The target was Mlc titration factor A, from Pseudomonadota: MRNGEANGRPPLPPGIPTAEWQQVLLASYDAFCAAVDRADDGGEETVFDPYAAENPGEFFAVMSEAFFETPQRLRAEFPDLYANLARFYRQDPATRMWPAGSAAPG

The starting nanobody, numbered sequentially along its chain, was: QVQLVESGGGSVQAGGSLRLSCAASGSTFGIEAVGWFRQAPGKEREGVAALRLYAGSPYYANSVKGRFTVSLDNAKNTVYLQMNSLKPEDTALYYCAARVHFGPGLRKAEYWDYWGQGTQVTVSA

Modelled complex:
Amino acid sequence: MRNGEANGRPPLPPGIPTAEWQQVLLASYDAFCAAVDRADDGGEETVFDPYAAENPGEFFAVMSEAFFETPQRLRAEFPDLYANLARFYRQDPATRMWPAGSAAPG
Amino acid sequence: QVQLVESGGGSVQAGGSLRLSCAASGSTFGIEAVGWFRQAPGKEREGVAALRLYAGSPYYANSVKGRFTVSLDNAKNTVYLQMNSLKPEDTALYYCAARVHFGPGLRKAEYWDYWGQGTQVTVSA
């Protein structure tokens, strides 16, 4: 119940300090907010839906989905966040031909 | 609910330094960012520097990068703005501000919820 809800803090494996995890998530969120601001000022559209900037919980949810569905995009945009998610899930889907979670036919 | 009081303003010659302080009192519950804005006569209020309380990367306006440093003393509920290598164009009324919500828009005054009264900084040539 407490872990990973609106605050984006899932339980962590040994060797990933909670403060480091939170700092990377929140620094990535802050960078995304800056990118939304640049897009609002006439710059390039953000790669991810600006709704993810609503709060850090929404940001985490969108980026966690992207880790499995569009991992190359996530790694390109948020390399430190990608690296932490790869450590947490013990997977590196951006280096695969098939996205993580692809099911066998049938 | 939060009250913000700036201090440390004054007159200084170009090249000098000043340190502004902003003491927060009352309820600080839910504050997500603190920062500094400034307003020169006849101009719009502009963002100078800001901190999200949950992140370590401060925001700075391009005109002050490398010269100004924003910092927070959590124990004293006080935000500081260290201003070095001051220029006459830094002359303005400096405001402390706080916002109680997440989201983009740190440089835009309309997205900030609480404001101090301002402290004058005057930089003579």
């Amino acid at each position: 119940m407490r872990n990973g809800e609106a605050n984006g803090r899932p339980p962590l494996p040994p060797g990933i300090p909670t403060a480091e995890w939170q700092q990377v998530l929140l620094a990535s969120y802050d960078a995304f907010c800056a990118a939304v601001d640049r897009a609002d000022d006439g710059g390039e559209e953000t790669v991810f839906d600006p709704y993810a900037a609503e709060n850090p919980g929404e940001f985490f949810a969108v980026m966690s989905e992207a880790f499995f569905e569009t991992p190359q995009r996530l790694r390109a945009e948020f390399p430190d966040l990608y690296a932490n998610l790869a450590r947490f899930y013990r997977q590196d889907p951006a280096t695969r031909m098939w996205p993580a979670g692809s099911a066998a036919p049938g | 609910q939060v009250q913000l009081v700036e201090s440390g303003g004054g007159s200084v010659q170009a090249g000098g330094s000043l340190r502004l302080s902003c003491a927060a009192s009352g309820s600080t519950f839910g504050i997500e960012a603190v920062g500094w804005f400034r307003q020169a006569p006849g101009k719009e209020r502009e963002g100078v520097a800001a901190l999200r309380l949950y992140a370590g990367s401060p925001y700075y306006a391009n005109s002050v990068k490398g010269r100004f440093t924003v910092s927070l003393d959590n124990a004293k509920n006080t935000v500081y703005l260290q201003m070095n290598s001051l220029k006459p164009e830094d002359t303005a009324l400096y405001y402390c501000a706080a916002r109680v919500h997440f989201g983009p828009g740190l440089r835009k005054a309309e997205y900030w919820d609480y404001w101090g009264q301002g402290t004058q900084v005057t930089v003579s040539a």

All the structures and binding effects described here were computed, and none was measured.

We begin in the nanobody's CDR3 loop, with Pro104Leu/Arg107Gln. Pro104 rested against the target's Cys33, Val36 and Ala53, while Arg107 formed salt bridges with its Asp37 and Asp41. This design was a far poorer predicted binder than the start, and it had no reliable binding position. Glutamine cannot supply arginine's charge, and leucine lacks the ring that stiffens a proline backbone, so either loss could have mattered.

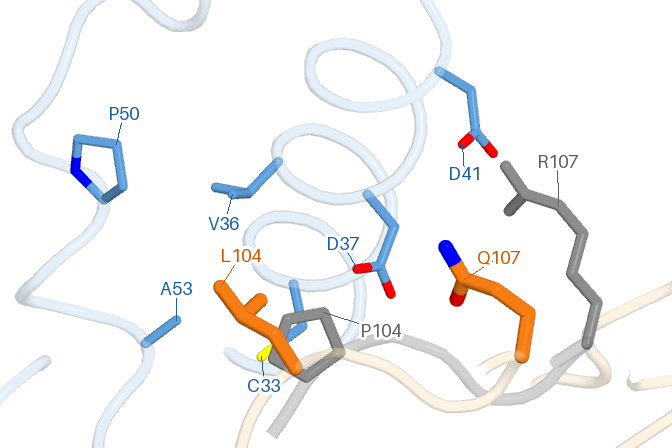
Pro104Leu/Arg107Gln near the target's Cys33, Val36, Asp37, Asp41 and Ala53, with old side chains in gray, new ones in orange and target residues in blue. Dashes in these pictures mark polar contacts in a single prediction; only those that persist from model to model count as bonds in the text.

Pro104Trp/Lys108His replaced the same proline, together with a CDR3 lysine that had no lasting contact with the target. The predicted effect was strongly negative. No convincing complex emerged, perhaps because tryptophan's large rings did not suit the small nonpolar patch that proline had covered.

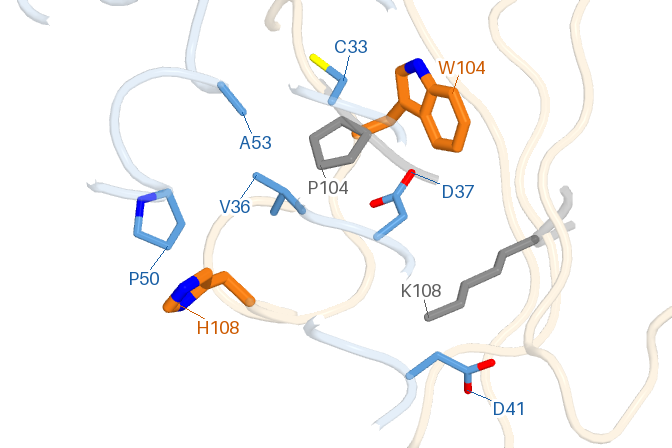
Pro104Trp/Lys108His, with the target's Cys33, Val36, Asp37, Asp41 and Ala53.

Next came Gly103Arg/Lys108Arg. Gly103 used its backbone to hydrogen-bond with the target's Tyr29, and Lys108 made no steady contact. The pair was predicted to be very harmful, leaving the placement of the nanobody uncertain. Lysine to arginine is a mild change, so glycine is the likelier explanation: having no side chain, it permits close approaches and backbone angles that other residues resist.

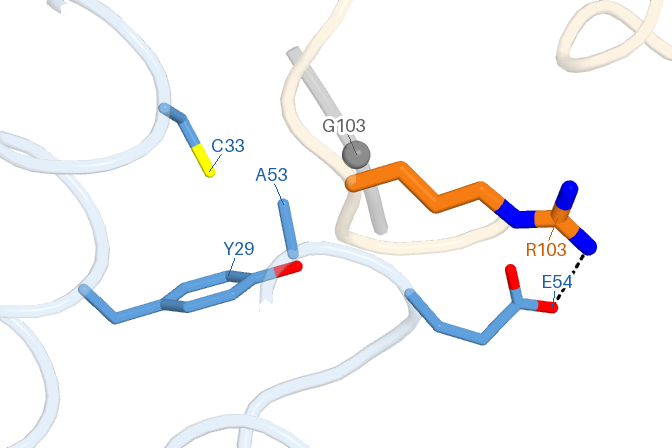
Gly103Arg beside the target's Tyr29, Cys33, Ala53 and Glu54.

Arg52Ser/Phe102Leu involved two loops. In CDR2, Arg52 lay against the target's Asp30 and Cys33 and made a salt bridge with that aspartate. In CDR3, Phe102 touched the target's Tyr29, Asn55 and Pro56. The result was a poorer predicted binder.

The nanobody shifted, with Ser52 only grazing Asp30 and Leu102 settling on the target's Leu26 and Tyr29. New hydrogen bonds joined the binder's Tyr54 to the target's Arg9 and Gln23, and its Leu106 backbone to Asp37. However, Tyr54 and Gly103 lost their contacts with the target's Tyr29, and Pro104 left Val36. The added bonds apparently could not make up for the lost packing and salt bridge.

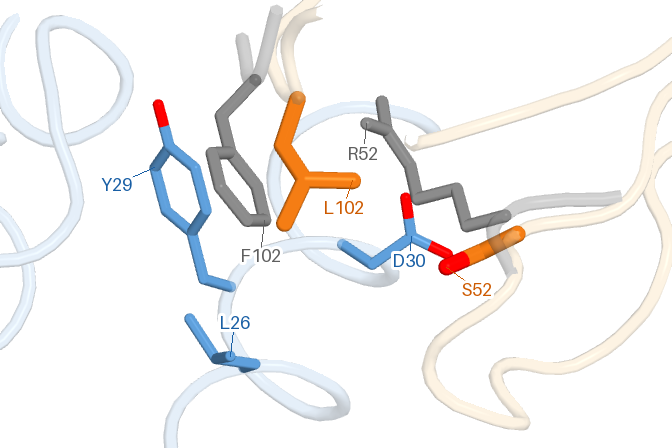
Arg52Ser/Phe102Leu by the target's Leu26, Tyr29 and Asp30, with the old binder superimposed on the new pose.

Phe102Val/Gly103Arg changed neighbouring binder residues, the ring that lay on the target's Tyr29, Asn55 and Pro56 and the glycine bonded to Tyr29. It was a much poorer predicted binder, with no dependable docking arrangement. Valine offers less reach than phenylalanine, and arginine may have crowded the backbone bond, so both holds on the target's tyrosine could have suffered.

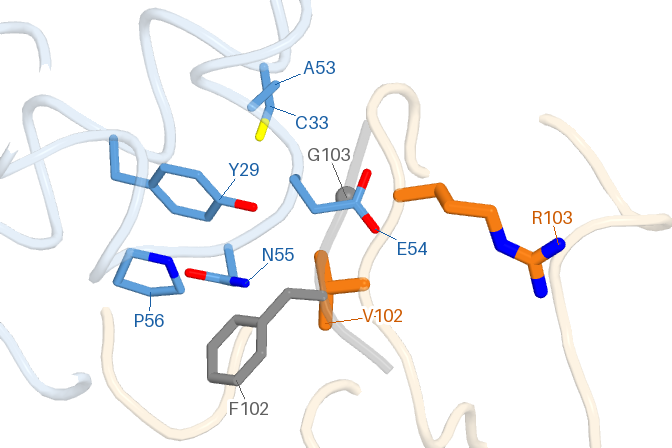
Phe102Val/Gly103Arg overlaid on the earlier pose, near the target's Tyr29, Cys33, Asn55 and Pro56.

In Tyr54Arg/Pro104Val, the residues replaced were a CDR2 tyrosine touching the target's Leu26 and Tyr29, and the proline on its Cys33, Val36 and Ala53. Here the predicted effect was sharply negative, and the model could not place the binder with confidence. Arginine brought a charge to a largely nonpolar contact. Valine is close to proline in size, but does not restrain the loop in the same way.

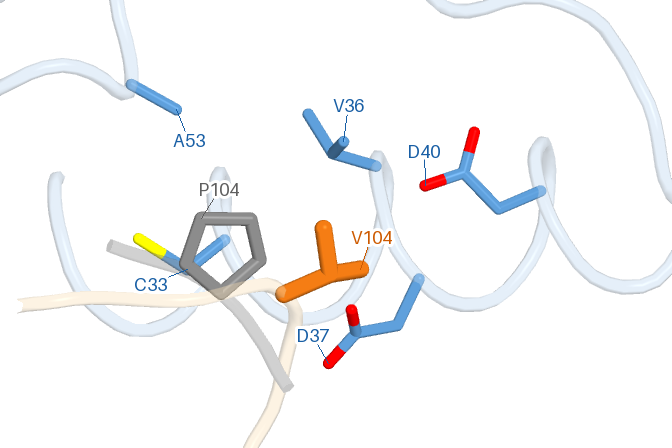
Pro104Val overlaid on the earlier pose, near the target's Cys33, Val36 and Ala53.

Tyr54Val/Leu106Gln again replaced the ring on the target's Leu26 and Tyr29, this time with a CDR3 leucine that only brushed its Asp37. These substitutions were predicted to do great harm. There was no trustworthy complex to inspect. Valine may have been too short to fill the ring's place, or Leu106 may have supported its own loop.

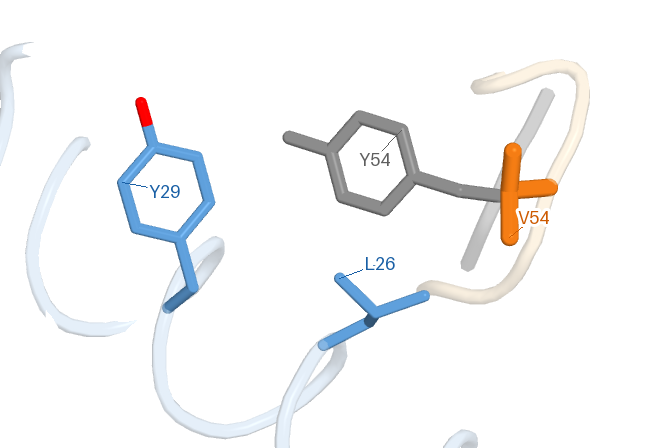
Tyr54Val overlaid on the earlier pose, beside the target's Leu26 and Tyr29.

Tyr54Phe/Leu106Tyr altered the same two binder positions, one packed against the target's Leu26 and Tyr29 and the other at the fringe of Asp37. This was a far poorer predicted binder, again without a settled position. Phenylalanine removes only a hydroxyl, which casts suspicion on the bulkier residue at 106, although this design alone could not separate the two.

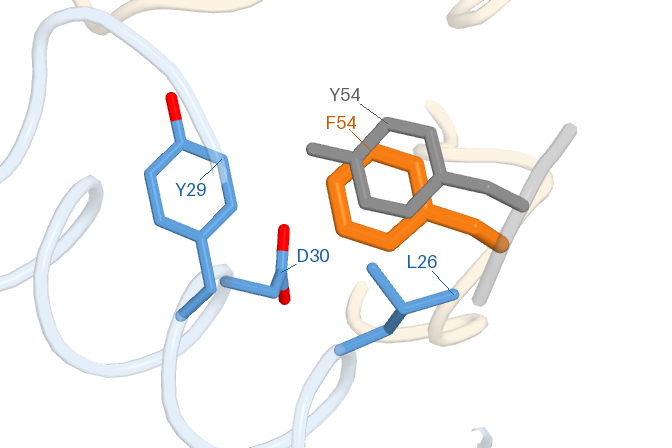
Tyr54Phe with the target's Leu26, Tyr29 and Asp30.

With Phe102Met/Pro104Gln we return to CDR3, where the phenylalanine covered the target's Tyr29, Asn55 and Pro56 and the proline covered Cys33, Val36 and Ala53. The predicted effect was negative, and the binding geometry was uncertain. Two rings had given way to flexible chains, one of them polar, which plausibly loosened the fit. The starting nanobody was still the running best.

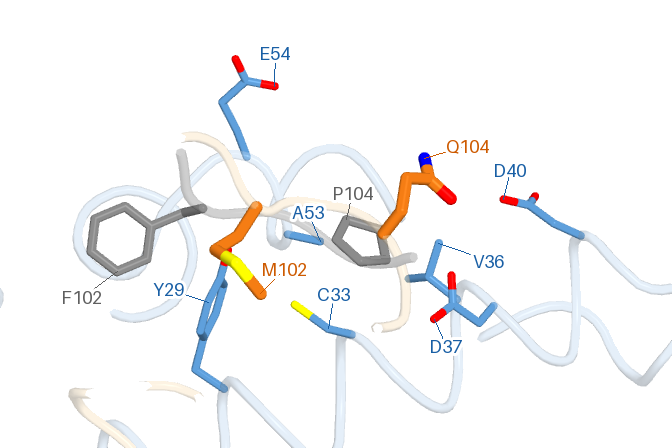
Phe102Met/Pro104Gln overlaid on the earlier pose, near the target's Tyr29, Cys33, Val36 and Ala53.

Leu53Val/Tyr54Phe lay wholly within CDR2. Leu53 had no stable contact with the target, while Tyr54 leaned on its Leu26 and Tyr29. This design was a better predicted binder and became the running best, so both substitutions were carried forward.

Val53 likewise made no steady contact, and Phe54 kept the same packing partners. The target's Arg9 gained a salt bridge with the binder's Glu32 and packing from its Phe102. The hydroxyl at 54 thus seemed dispensable, which points further toward Leu106Tyr as the earlier problem. The gain itself could have come from either substitution.

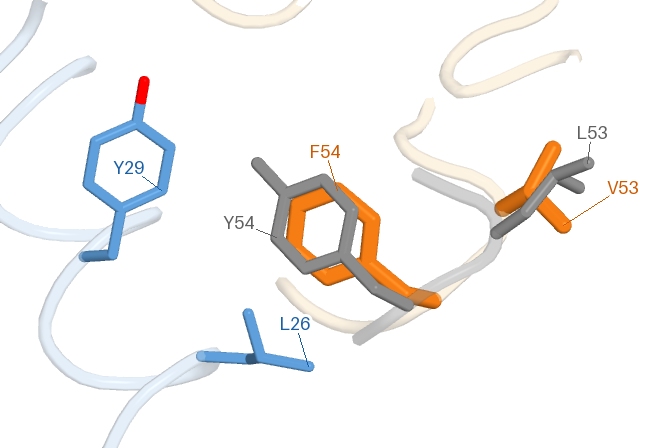
Leu53Val/Tyr54Phe beside the target's Leu26 and Tyr29.

On that background came Arg52Tyr/Ala55Ser, also in CDR2. Arg52 had its salt bridge to the target's Asp30 and packed on Asp30 and Cys33, while Ala55 lightly touched Leu26, Ala27 and Asp30. The substitutions were predicted to be helpful, and both entered the running best.

Tyr52 lay along the target helix over Asp30, Cys33 and Ala34, and hydrogen-bonded to Asp37. Ser55 packed against the target's Ala27 and Asp30, bonding to the latter through a backbone hydrogen bond. The nanobody shifted, and its Phe54 gained backbone hydrogen bonds with Gln23 and Asp30 while leaving Tyr29. The new contacts with the target's Arg9 disappeared, and the binder's Glu32 came close to the like-charged Asp30. A closer, more extensively hydrogen-bonded fit along the helix seems to have outweighed those costs and the loss of arginine's salt bridge.

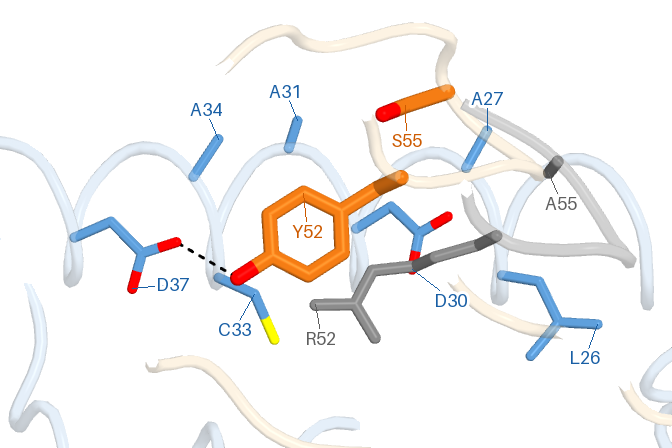
Arg52Tyr/Ala55Ser along the target's Ala27, Asp30, Cys33, Ala34 and Asp37.

Ser55Tyr/Gly103Pro replaced the serine nestled against the target's Ala27 and Asp30, and the glycine bonded to its Tyr29. The predicted effect was heavily negative, with no credible binding mode. Tyrosine may have been too large so near the helix. Proline, meanwhile, has no backbone NH and allows few of the conformations open to glycine.

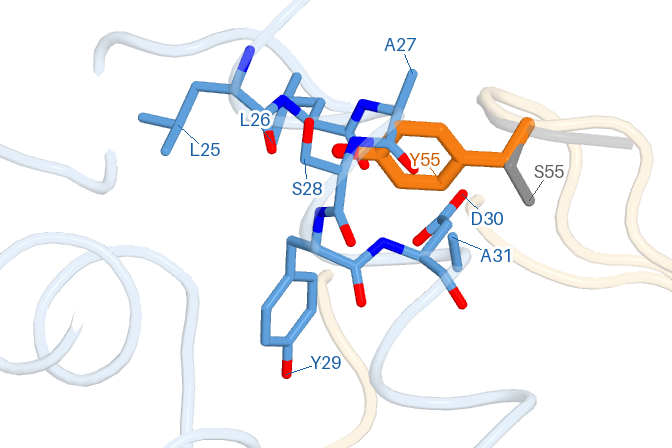
Ser55Tyr overlaid on the earlier pose, near the target's Leu26, Ala27, Asp30 and Ala31.

Tyr52Ile/Gly105Ala changed two binder residues that hydrogen-bonded to the target's Asp37. Gly105 did so through its backbone, and Tyr52 also covered Asp30, Cys33 and Ala34. The design was a much poorer predicted binder and could not be docked reliably. Isoleucine has no side-chain group to make that bond, and even alanine's methyl might have disturbed the CDR3 turn.

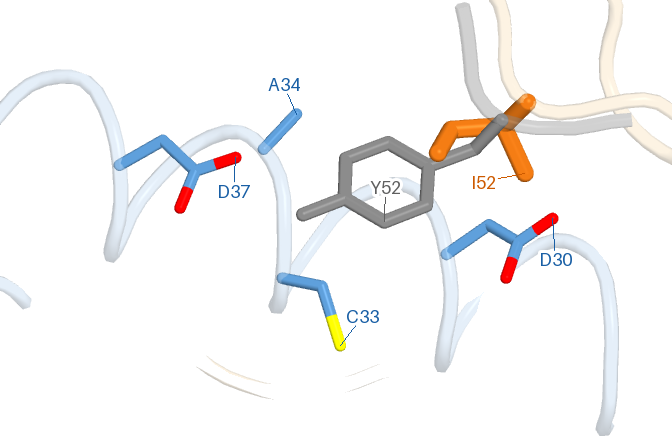
Tyr52Ile overlaid on the earlier pose, beside the target's Asp30, Cys33, Ala34 and Asp37.

Then came Phe54Leu/Pro104Glu. At this point Phe54 touched the target's Arg2, Leu26 and Asp30 and had backbone bonds with Gln23 and Asp30, while Pro104 still sat on Cys33, Val36 and Ala53. The pair was predicted to be severely harmful, and no well-defined complex formed in the model. Glutamate put a negative charge on a nonpolar patch bordered by target aspartates, a likely mismatch. Losing the flat ring at 54 may have added to it.

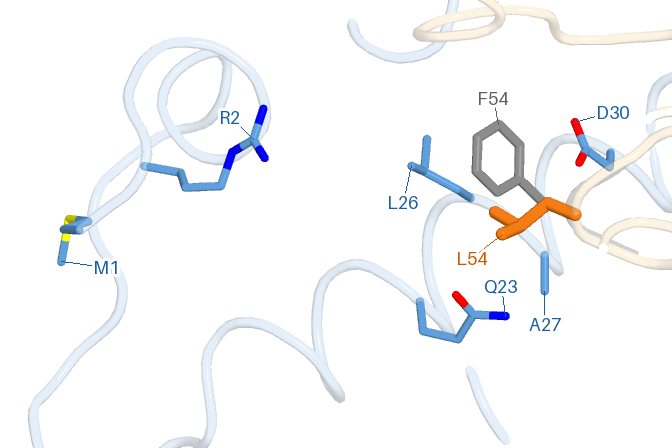
Phe54Leu among the target's Arg2, Gln23, Leu26, Ala27 and Asp30.

Ser55Arg/Gly103Leu revisited the serine against the target's Ala27 and Asp30, and the glycine at its Tyr29. This gave a far poorer predicted binder whose position was unresolved. A positive charge might look attractive near Asp30, but both substitutions added bulk where the binder relied on backbone hydrogen bonds, and there may have been no room.

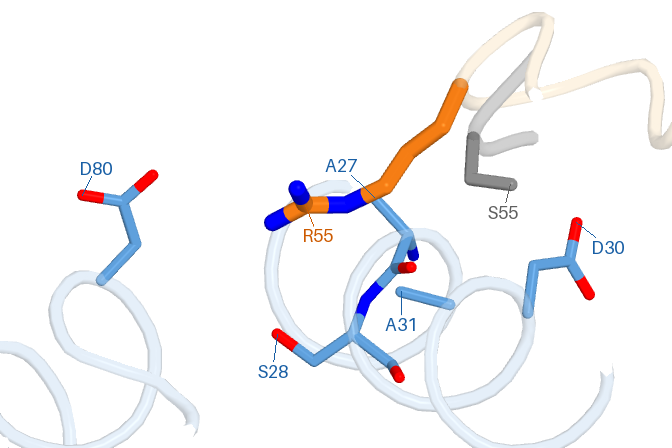
Ser55Arg overlaid on the earlier pose, near the target's Ala27, Asp30 and Ala31.

Glu32Thr/Val34Leu took us to CDR1. Glu32 sat near the target's Asp30, negative charge beside negative charge, and Val34 had no persistent target contact. The predicted effect was positive, and this design became the running best.

Neither Thr32 nor Leu34 touched the target steadily. A neutral threonine probably relieved the repulsion that had appeared when the nanobody shifted. Leucine might also have improved packing within the binder, and the two contributions were never separated.

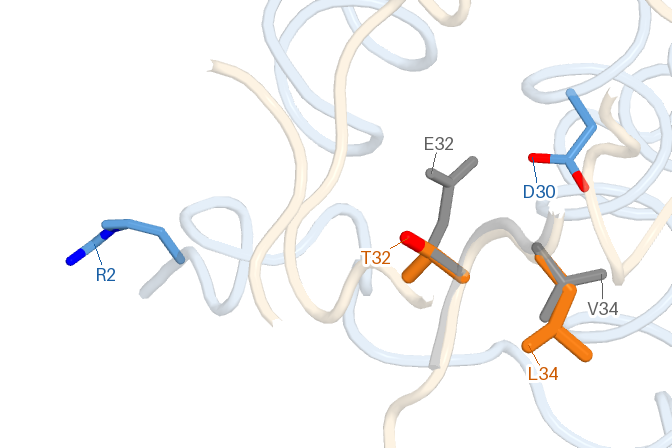
Glu32Thr/Val34Leu with the target's Arg2 and Asp30.

Tyr52Phe/Pro104Ile acted on the tyrosine that covered the target's Asp30, Cys33 and Ala34 and bonded to Asp37, and on the proline over Cys33, Val36 and Ala53. It was predicted to be very harmful. In the shifted complex, Phe52 kept Asp30 and Ala34 but lost Cys33 and the hydrogen bond. Ile104 kept Cys33 and Val36 but no longer touched Ala53. Nonpolar bulk alone apparently could not stand in for the hydroxyl, the proline ring, or both.

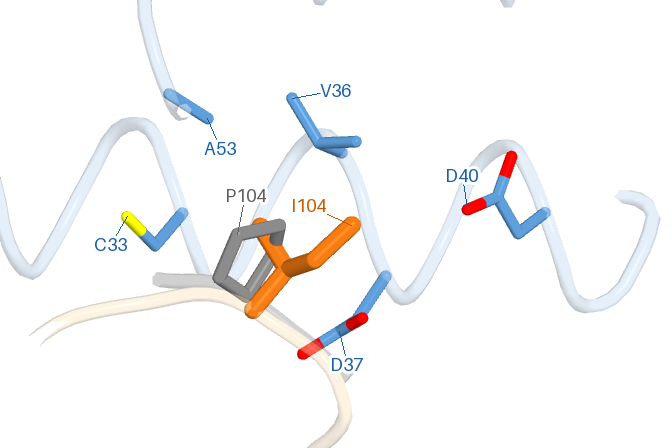
Pro104Ile by the target's Cys33, Val36, Asp37 and Ala53.

Gly30Ser/Arg107Lys combined a CDR1 glycine lacking steady target contact with the CDR3 arginine, whose salt bridge was now to the target's Asp41 alone. The change was predicted to be harmless but brought no clear gain, so the running best stayed. Ser30 made no lasting contact, and Lys107 preserved the salt bridge, suggesting that either positive side chain could serve there.

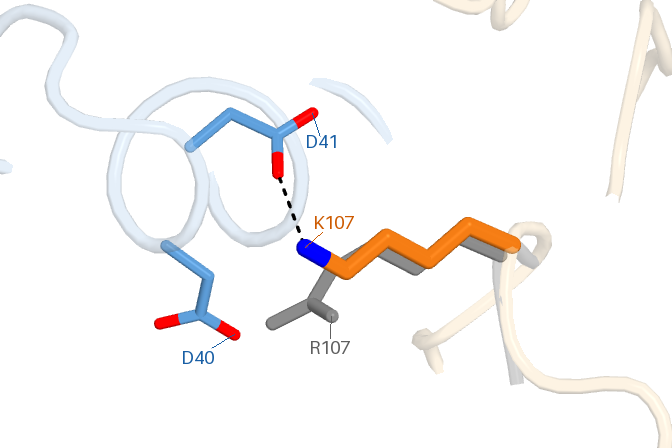
Arg107Lys near the target's Asp40 and Asp41.

The best design overall therefore carried Glu32Thr/Val34Leu/Arg52Tyr/Leu53Val/Tyr54Phe/Ala55Ser. It was a far better predicted binder than the start, with a confidently modelled interface and an unchanged CDR3.

Its sequence was: QVQLVESGGGSVQAGGSLRLSCAASGSTFGITALGWFRQAPGKEREGVAALYVFSGSPYYANSVKGRFTVSLDNAKNTVYLQMNSLKPEDTALYYCAARVHFGPGLRKAEYWDYWGQGTQVTVSA

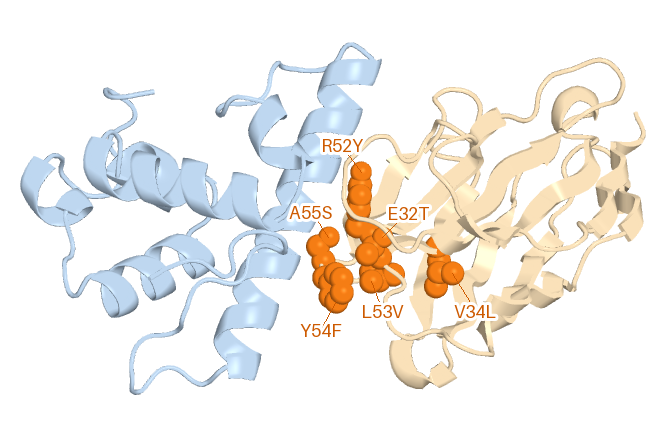
The whole final complex, with the target in pale blue, the binder in pale orange and the side chains that differ from the start as orange spheres.

So what did this target want? The predictions favored a binder lying close along the helical stretch from the target's Gln23 to Asp41. In CDR2, that meant tyrosine at 52, covering the target's Asp30, Cys33 and Ala34 and bonding to Asp37. It also meant an aromatic ring at 54 against the target's Leu26, and a small residue such as serine at 55, with backbone hydrogen bonds tying this loop to Gln23 and Asp30.

In CDR3, they favored phenylalanine at 102 against the target's Leu26, Tyr29 and Pro56, and proline at 104 on its Cys33, Val36 and Ala53. Glycines at 103 and 105 supplied backbone bonds to the target's Tyr29 and Asp37, and a positive side chain at 107 paired with its Asp41.

Since substitutions always came in pairs, these individual preferences remain inferences. Taken together, the predictions argued against bulk at binder positions 55 and 103, against replacing Pro104 or Leu106, against giving up the aromatic rings, and against a negative charge facing the target's aspartates.